Scientist: The binder covers a sheet of strands, with flanking helices and loops, on a DUF4358 domain-containing protein from a Clostridiaceae bacterium.

The target sequence is MKLKSKMLAIMLTAVTLFSLSACGKKAISAEKYQKIMVDAGMTVEIGEDMQEGVKSYYLASDLTRLSYLEFYESEAAAKAQFDEAVKEMRSMEAEINATDDGVAAHFEVVVSEASDINKLTASMGSEEAGFGFDKVIIIQVDDMLLLVHSYAAVADGTKAVDELVDKLGY

The starting minibinder is MMDLFLKTFKEIYKEGVKVGKAIKKIKDDGDDDDDEIEDIADSVDKFFDKNDKLVDSLKEAAKNN

How do they fit together?

Colleague: The binder's first helix lies across target residues such as M89, M92, V136 and L147, and its second covers L59, L66 and Y151. All structures and binding outcomes here are computed predictions, not measurements.

Scientist: Take L to K at position 54, where the binder's second helix touches target L66.

Colleague: Predicted binding is weaker, and no reliable complex emerges. A charged lysine is probably a poor partner for that nonpolar leucine.

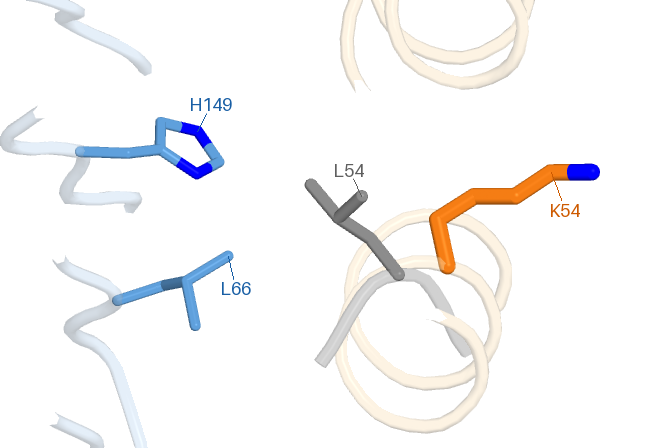
L to K at position 54 near target L66 and H149, with the old side chain gray, the new one orange and target residues blue. Dashes in these pictures mark polar contacts in a single prediction; the discussion ignores those that don't recur across predictions.

Scientist: What about F to K at position 5 with K to S at position 59? Binder F5 rests on target V136, L147 and H149, and binder K59 on target E45 and L59.

Colleague: The pair is expected to hurt, again leaving the binder's placement uncertain. Putting a charge into the hydrophobic site at position 5 is a plausible cause, though serine may contribute.

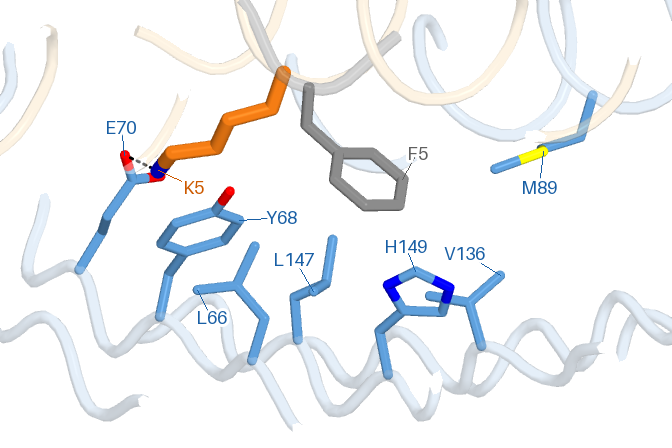
F to K at position 5, with target V136, L147 and H149.

Scientist: Consider F to W at position 5, V to A at position 55 and A to K at position 62. Binder V55 touches target L66 and Y151, and binder A62 lies against target Y57.

Colleague: These are predicted to weaken binding, with no dependable arrangement to inspect. Tryptophan and lysine might crowd their sites while alanine removes nonpolar surface, but their effects can't be separated.

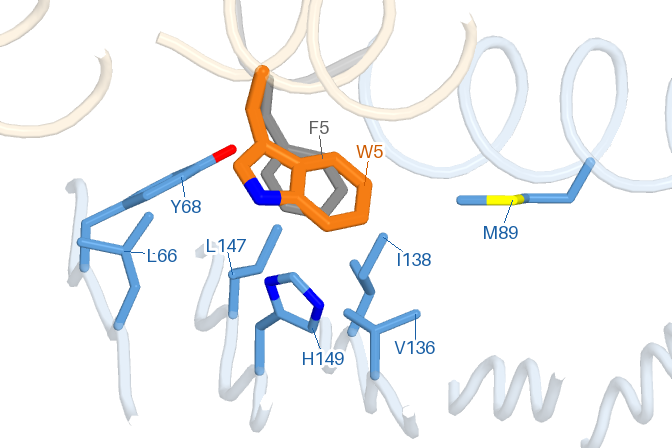
F to W at position 5, with target Y68, V136, L147 and H149.

Scientist: And N to H at position 51? The asparagine touches target Y151.

Colleague: Predicted binding is stronger, making this the current lead. Histidine hydrogen bonds to the backbone of target D62 and L63 and contacts L63 through L66. A ring offering both surface and polar atoms seems to suit this spot.

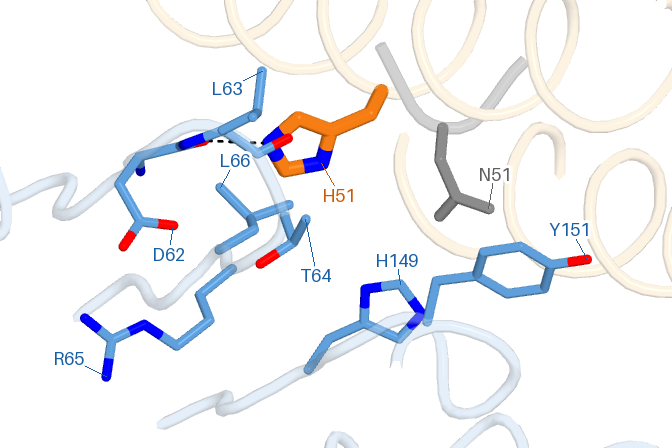
N to H at position 51, with target D62 through L66 and Y151.

Scientist: Suppose we add M to V at position 1 and Y to L at position 13. Binder M1 meets target Y57, Y68 and E70, and binder Y13 meets I96, A105 and M124.

Colleague: Together they are predicted to be beneficial, and both join the current lead. Valine keeps the two target tyrosines, while leucine nestles among I96, F107 and M124. Compact nonpolar side chains may fit better, though neither mutation can take sole credit.

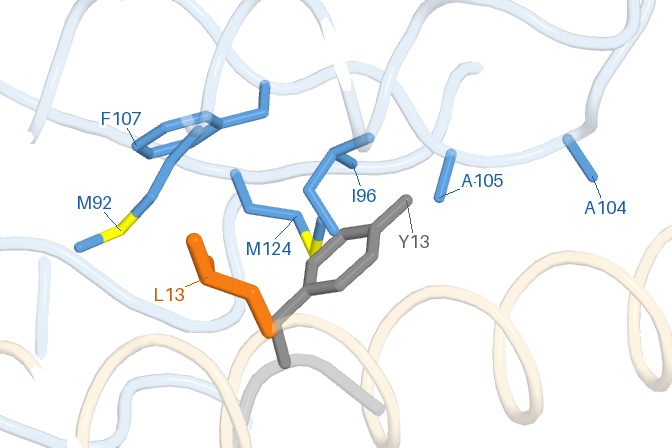
Y to L at position 13, with target I96, F107 and M124.

Scientist: How does K to R at position 10 fare? In the first helix, that lysine touches target M92 and forms a salt bridge with E95.

Colleague: It is predicted to be deleterious. Arginine keeps both partners and adds a salt bridge to target E88. A few contacts shift elsewhere, but nothing clearly explains the result.

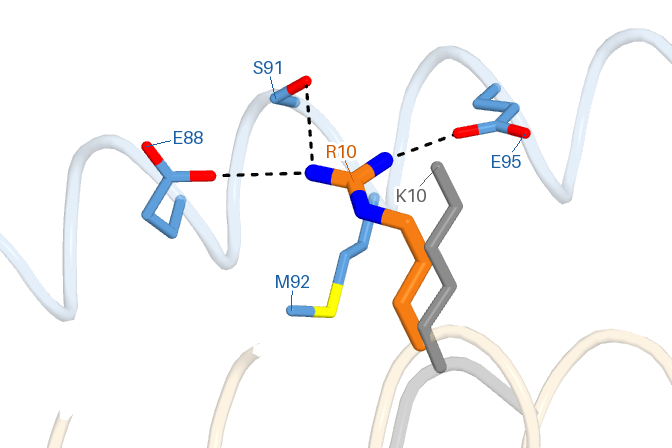
K to R at position 10, with target E88, M92 and E95.

Scientist: Try F to W at position 9, L to F at position 13 and I to H at position 23. Binder F9 sits among target M89, M92, F107, V136 and H149, L13 is beside it, and I23 touches target E128 and A129.

Colleague: Predicted binding is much weaker. Tryptophan extends to target A122 and D134, phenylalanine loses F107, and histidine loses E128. Enlarging two neighbors on one helix face may overfill the site.

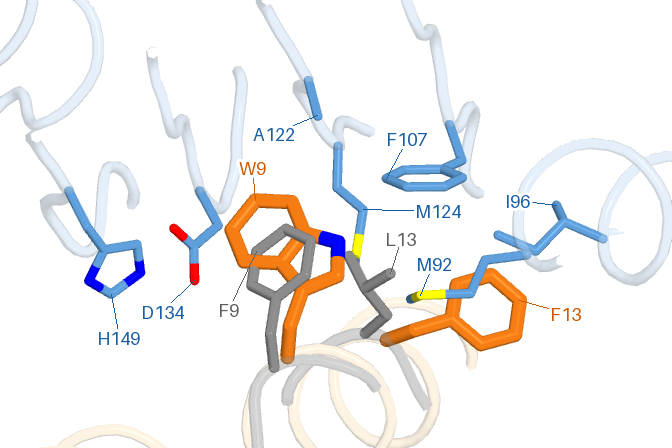
F to W at position 9 and L to F at position 13, with target M92, I96, F107 and M124.

Scientist: What of F to L at position 5 with G to Y at position 16? Binder F5 now contacts target L66, V136, L147 and H149, while G16 only grazes A105, M124 and F133.

Colleague: This is expected to hurt badly. Tyrosine gains hydrogen bonds to target D134 and the backbone of F133 and A152, but leucine loses V136 and H149. Binder F9 also loses target M92 and H149, so the central packing may be loosened.

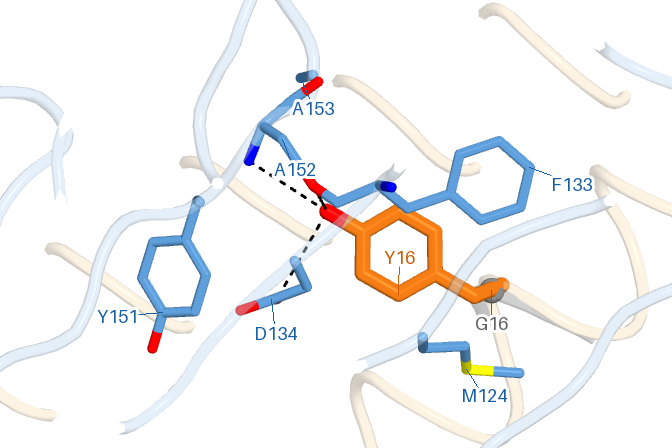
G to Y at position 16, with target M124, F133, D134 and A152.

Scientist: Take V to L at position 1, where the valine lies against target Y57 and Y68.

Colleague: That is predicted to weaken binding. Leucine trades target Y57 for E70, and binder A62 loses a backbone hydrogen bond to target E48. The shorter valine may seat the neighboring chain ends better.

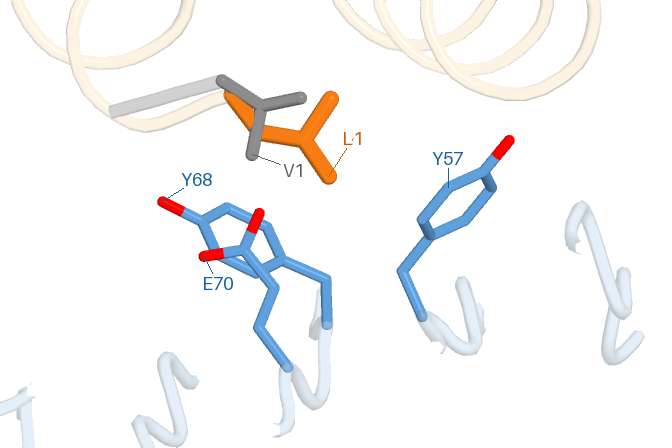
V to L at position 1, with target Y57, Y68 and E70.

Scientist: How about M to Y at position 2 and L to H at position 54? Binder M2 reaches target A85, I138 and L147, and L54 touches target L66.

Colleague: The pair is predicted to be strongly deleterious. Both keep their partners, and tyrosine adds target Q81, but binder L6 loses target M89. Rigid, more polar rings may suit these greasy sites poorly, which would agree with the lysine result at position 54.

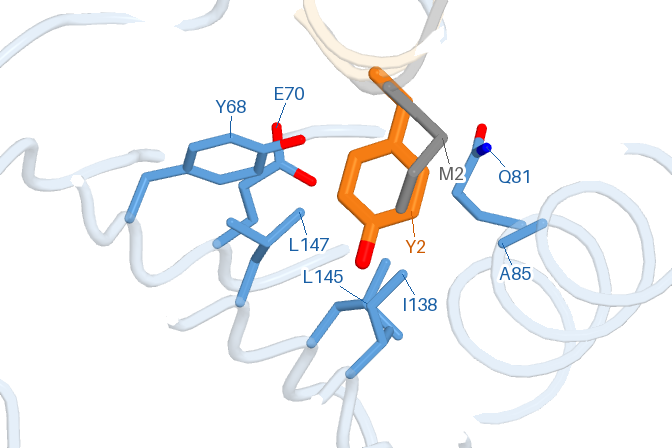
M to Y at position 2, with target Q81, A85, I138 and L147.

Scientist: And L to V at position 6? The leucine leans on target E88, M89 and M92.

Colleague: It is predicted to be about neutral, so the current lead stays. Valine retains only target E88, suggesting that this position's methionine contacts contribute little.

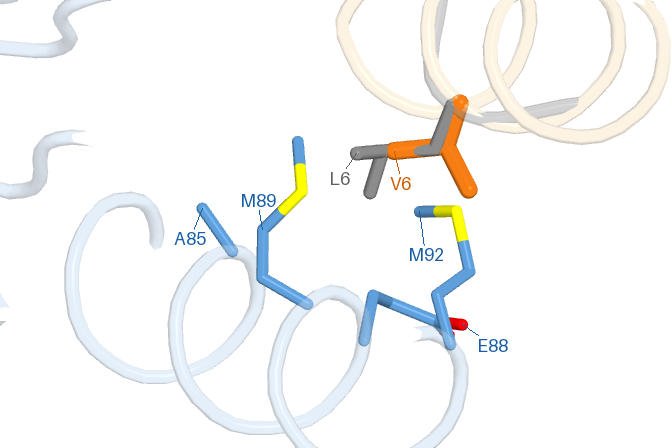
L to V at position 6, with target E88, M89 and M92.

Scientist: Consider F to Y at position 5 with F to R at position 9. These rings share target V136 and H149, and F9 also contacts M89, M92 and F107.

Colleague: Predicted binding is far weaker. Both new residues hydrogen bond to target H149, and arginine forms a salt bridge with D134 but loses M92 and F107. I suspect the charge in a hydrophobic pocket, though this step doesn't isolate it.

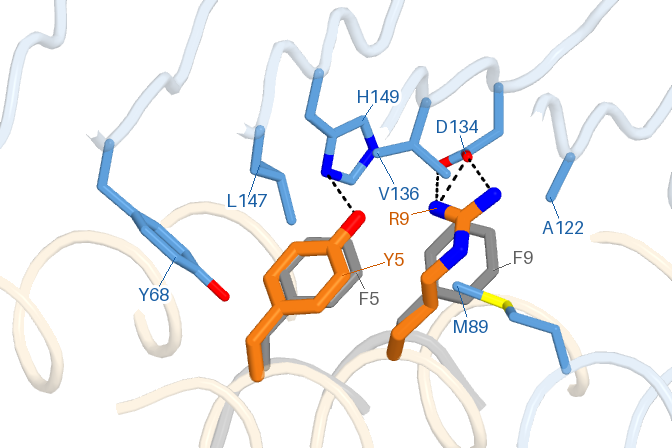
F to Y at position 5 and F to R at position 9, with target M89, D134, V136 and H149.

Scientist: What does F to Y at position 9 do alone, in that same pocket?

Colleague: It is expected to hurt. Tyrosine hydrogen bonds to target D134 but gives up M92. Tryptophan and arginine also reached D134, so the pocket appears to favor a purely nonpolar ring over reaching that aspartate.

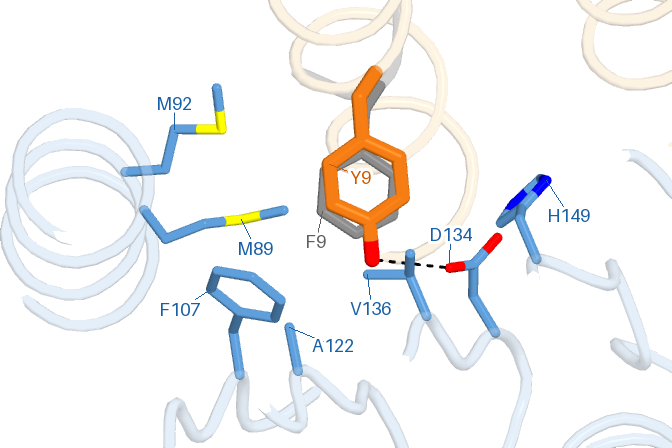
F to Y at position 9, with target M92, F107, D134 and V136.

Scientist: Suppose we combine F to Y at position 5, F to Y at position 47 and K to R at position 63. Binder F5 is still against target L147 and H149, F47 touches target Y151, and K63 just brushes target D49.

Colleague: The combination is predicted to strengthen binding and becomes the current lead. Binder Y5 keeps most of its packing and hydrogen bonds to target H149. Binder Y47 hydrogen bonds to target D134 and the F133 backbone, and R63 forms a salt bridge with target E45. Any of these could contribute, and the result casts more suspicion on the earlier arginine at position 9.

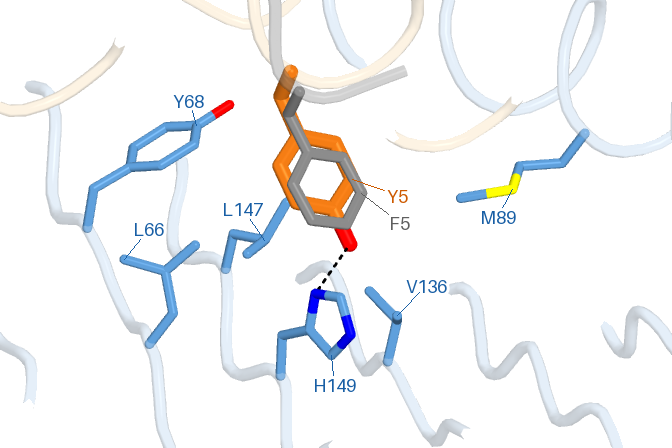
F to Y at position 5, with target Y68, V136, L147 and H149.

Scientist: Try V to L at position 1, G to A at position 16 and K to R at position 24. Binder V1 touches target Y57 and Y68, with backbone hydrogen bonds to Q51 and E70. Binder G16 skims target M124 and F133, and K24 meets A104 and E128.

Colleague: Predicted binding is much weaker. Leucine loses the bond to target Q51, alanine presses against M124 and F133, and arginine moves to V103. Leucine was already unfavorable alone, and position 16 may have little room for a side chain.

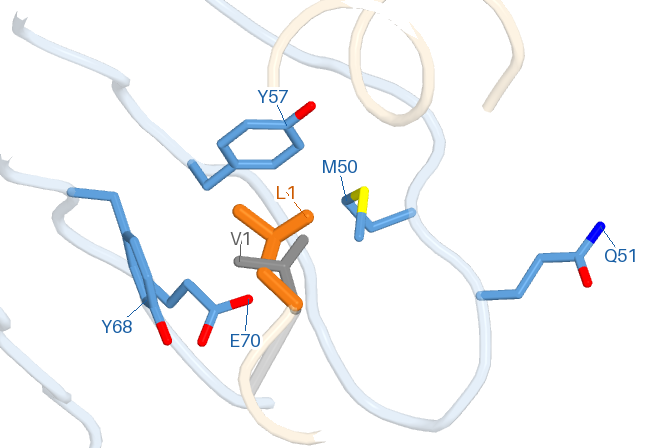
V to L at position 1, with target Q51, Y57, Y68 and E70.

Scientist: What about K to R at position 24 with A to V at position 62? The lysine is as before, and the alanine touches target Y57 while its backbone hydrogen bonds to E48.

Colleague: They are predicted to be deleterious. Arginine gains a salt bridge with target D101. Valine adds target E45, I46 and L59 but loses the E48 bond, and binder N65 leaves target D49 and Q51. The extra bulk may displace the helix end.

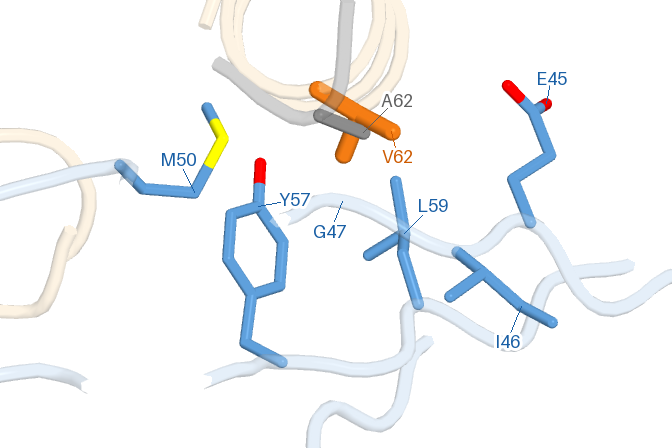
A to V at position 62, with target E45, I46, Y57 and L59.

Scientist: And A to V at position 62 with N to S at position 65? That terminal asparagine lies along target D49, M50 and Q51.

Colleague: This pair is expected to hurt. Serine hydrogen bonds to the target E48 backbone, but valine again loses its own bond there, and binder K59 loses its salt bridge with target E45. Position 62 probably prefers a small residue, although it never changes alone.

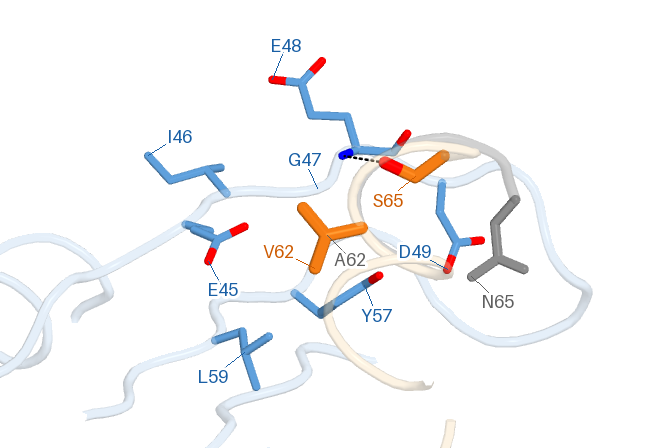
A to V at position 62 and N to S at position 65, with target E45, E48, D49 and Y57.

Scientist: Which design comes out best overall?

Colleague: The one carrying V1, Y5, L13, Y47, H51 and R63, with far stronger predicted binding than the start and a confidently modelled interface. Its H51 now meets target D134 and Y151, so the histidine's earlier contacts are not fixed.

Its sequence is VMDLYLKTFKEILKEGVKVGKAIKKIKDDGDDDDDEIEDIADSVDKYFDKHDKLVDSLKEAARNN

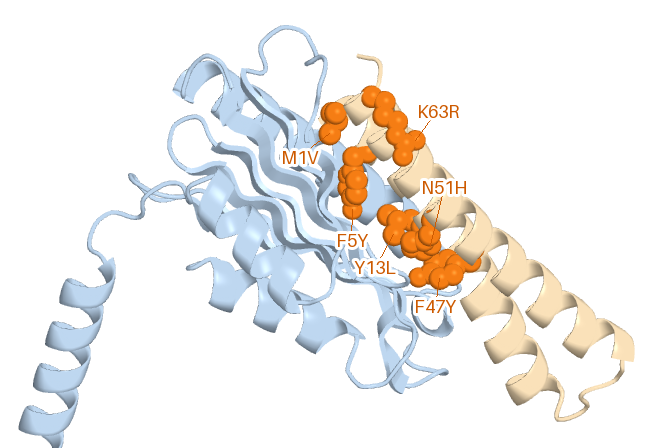
The final complex, with the target pale blue, the binder pale orange and side chains that differ from the start as orange spheres.

Scientist: So what does this target want from a binder?

Colleague: The predictions favor a hydrophobic core centered on binder F9, against target M89, M92, F107 and V136, with phenylalanine or tyrosine at position 5 beside target H149. Around these they favor valine at position 1, methionine at 2, and leucine at 13 and 54, while position 6 tolerates valine. Polar partners suit the edges: K10 for target E95, Y47 and H51 near target D134, and R63 for target E45.

Several of these preferences rest on combined mutations and are tentative. The predictions argue against charge at positions 5, 9 and 54, larger rings at 9, and added bulk at 16 and 62. They also caution against choosing a residue just for an extra salt bridge or hydrogen bond, especially at the expense of nonpolar packing.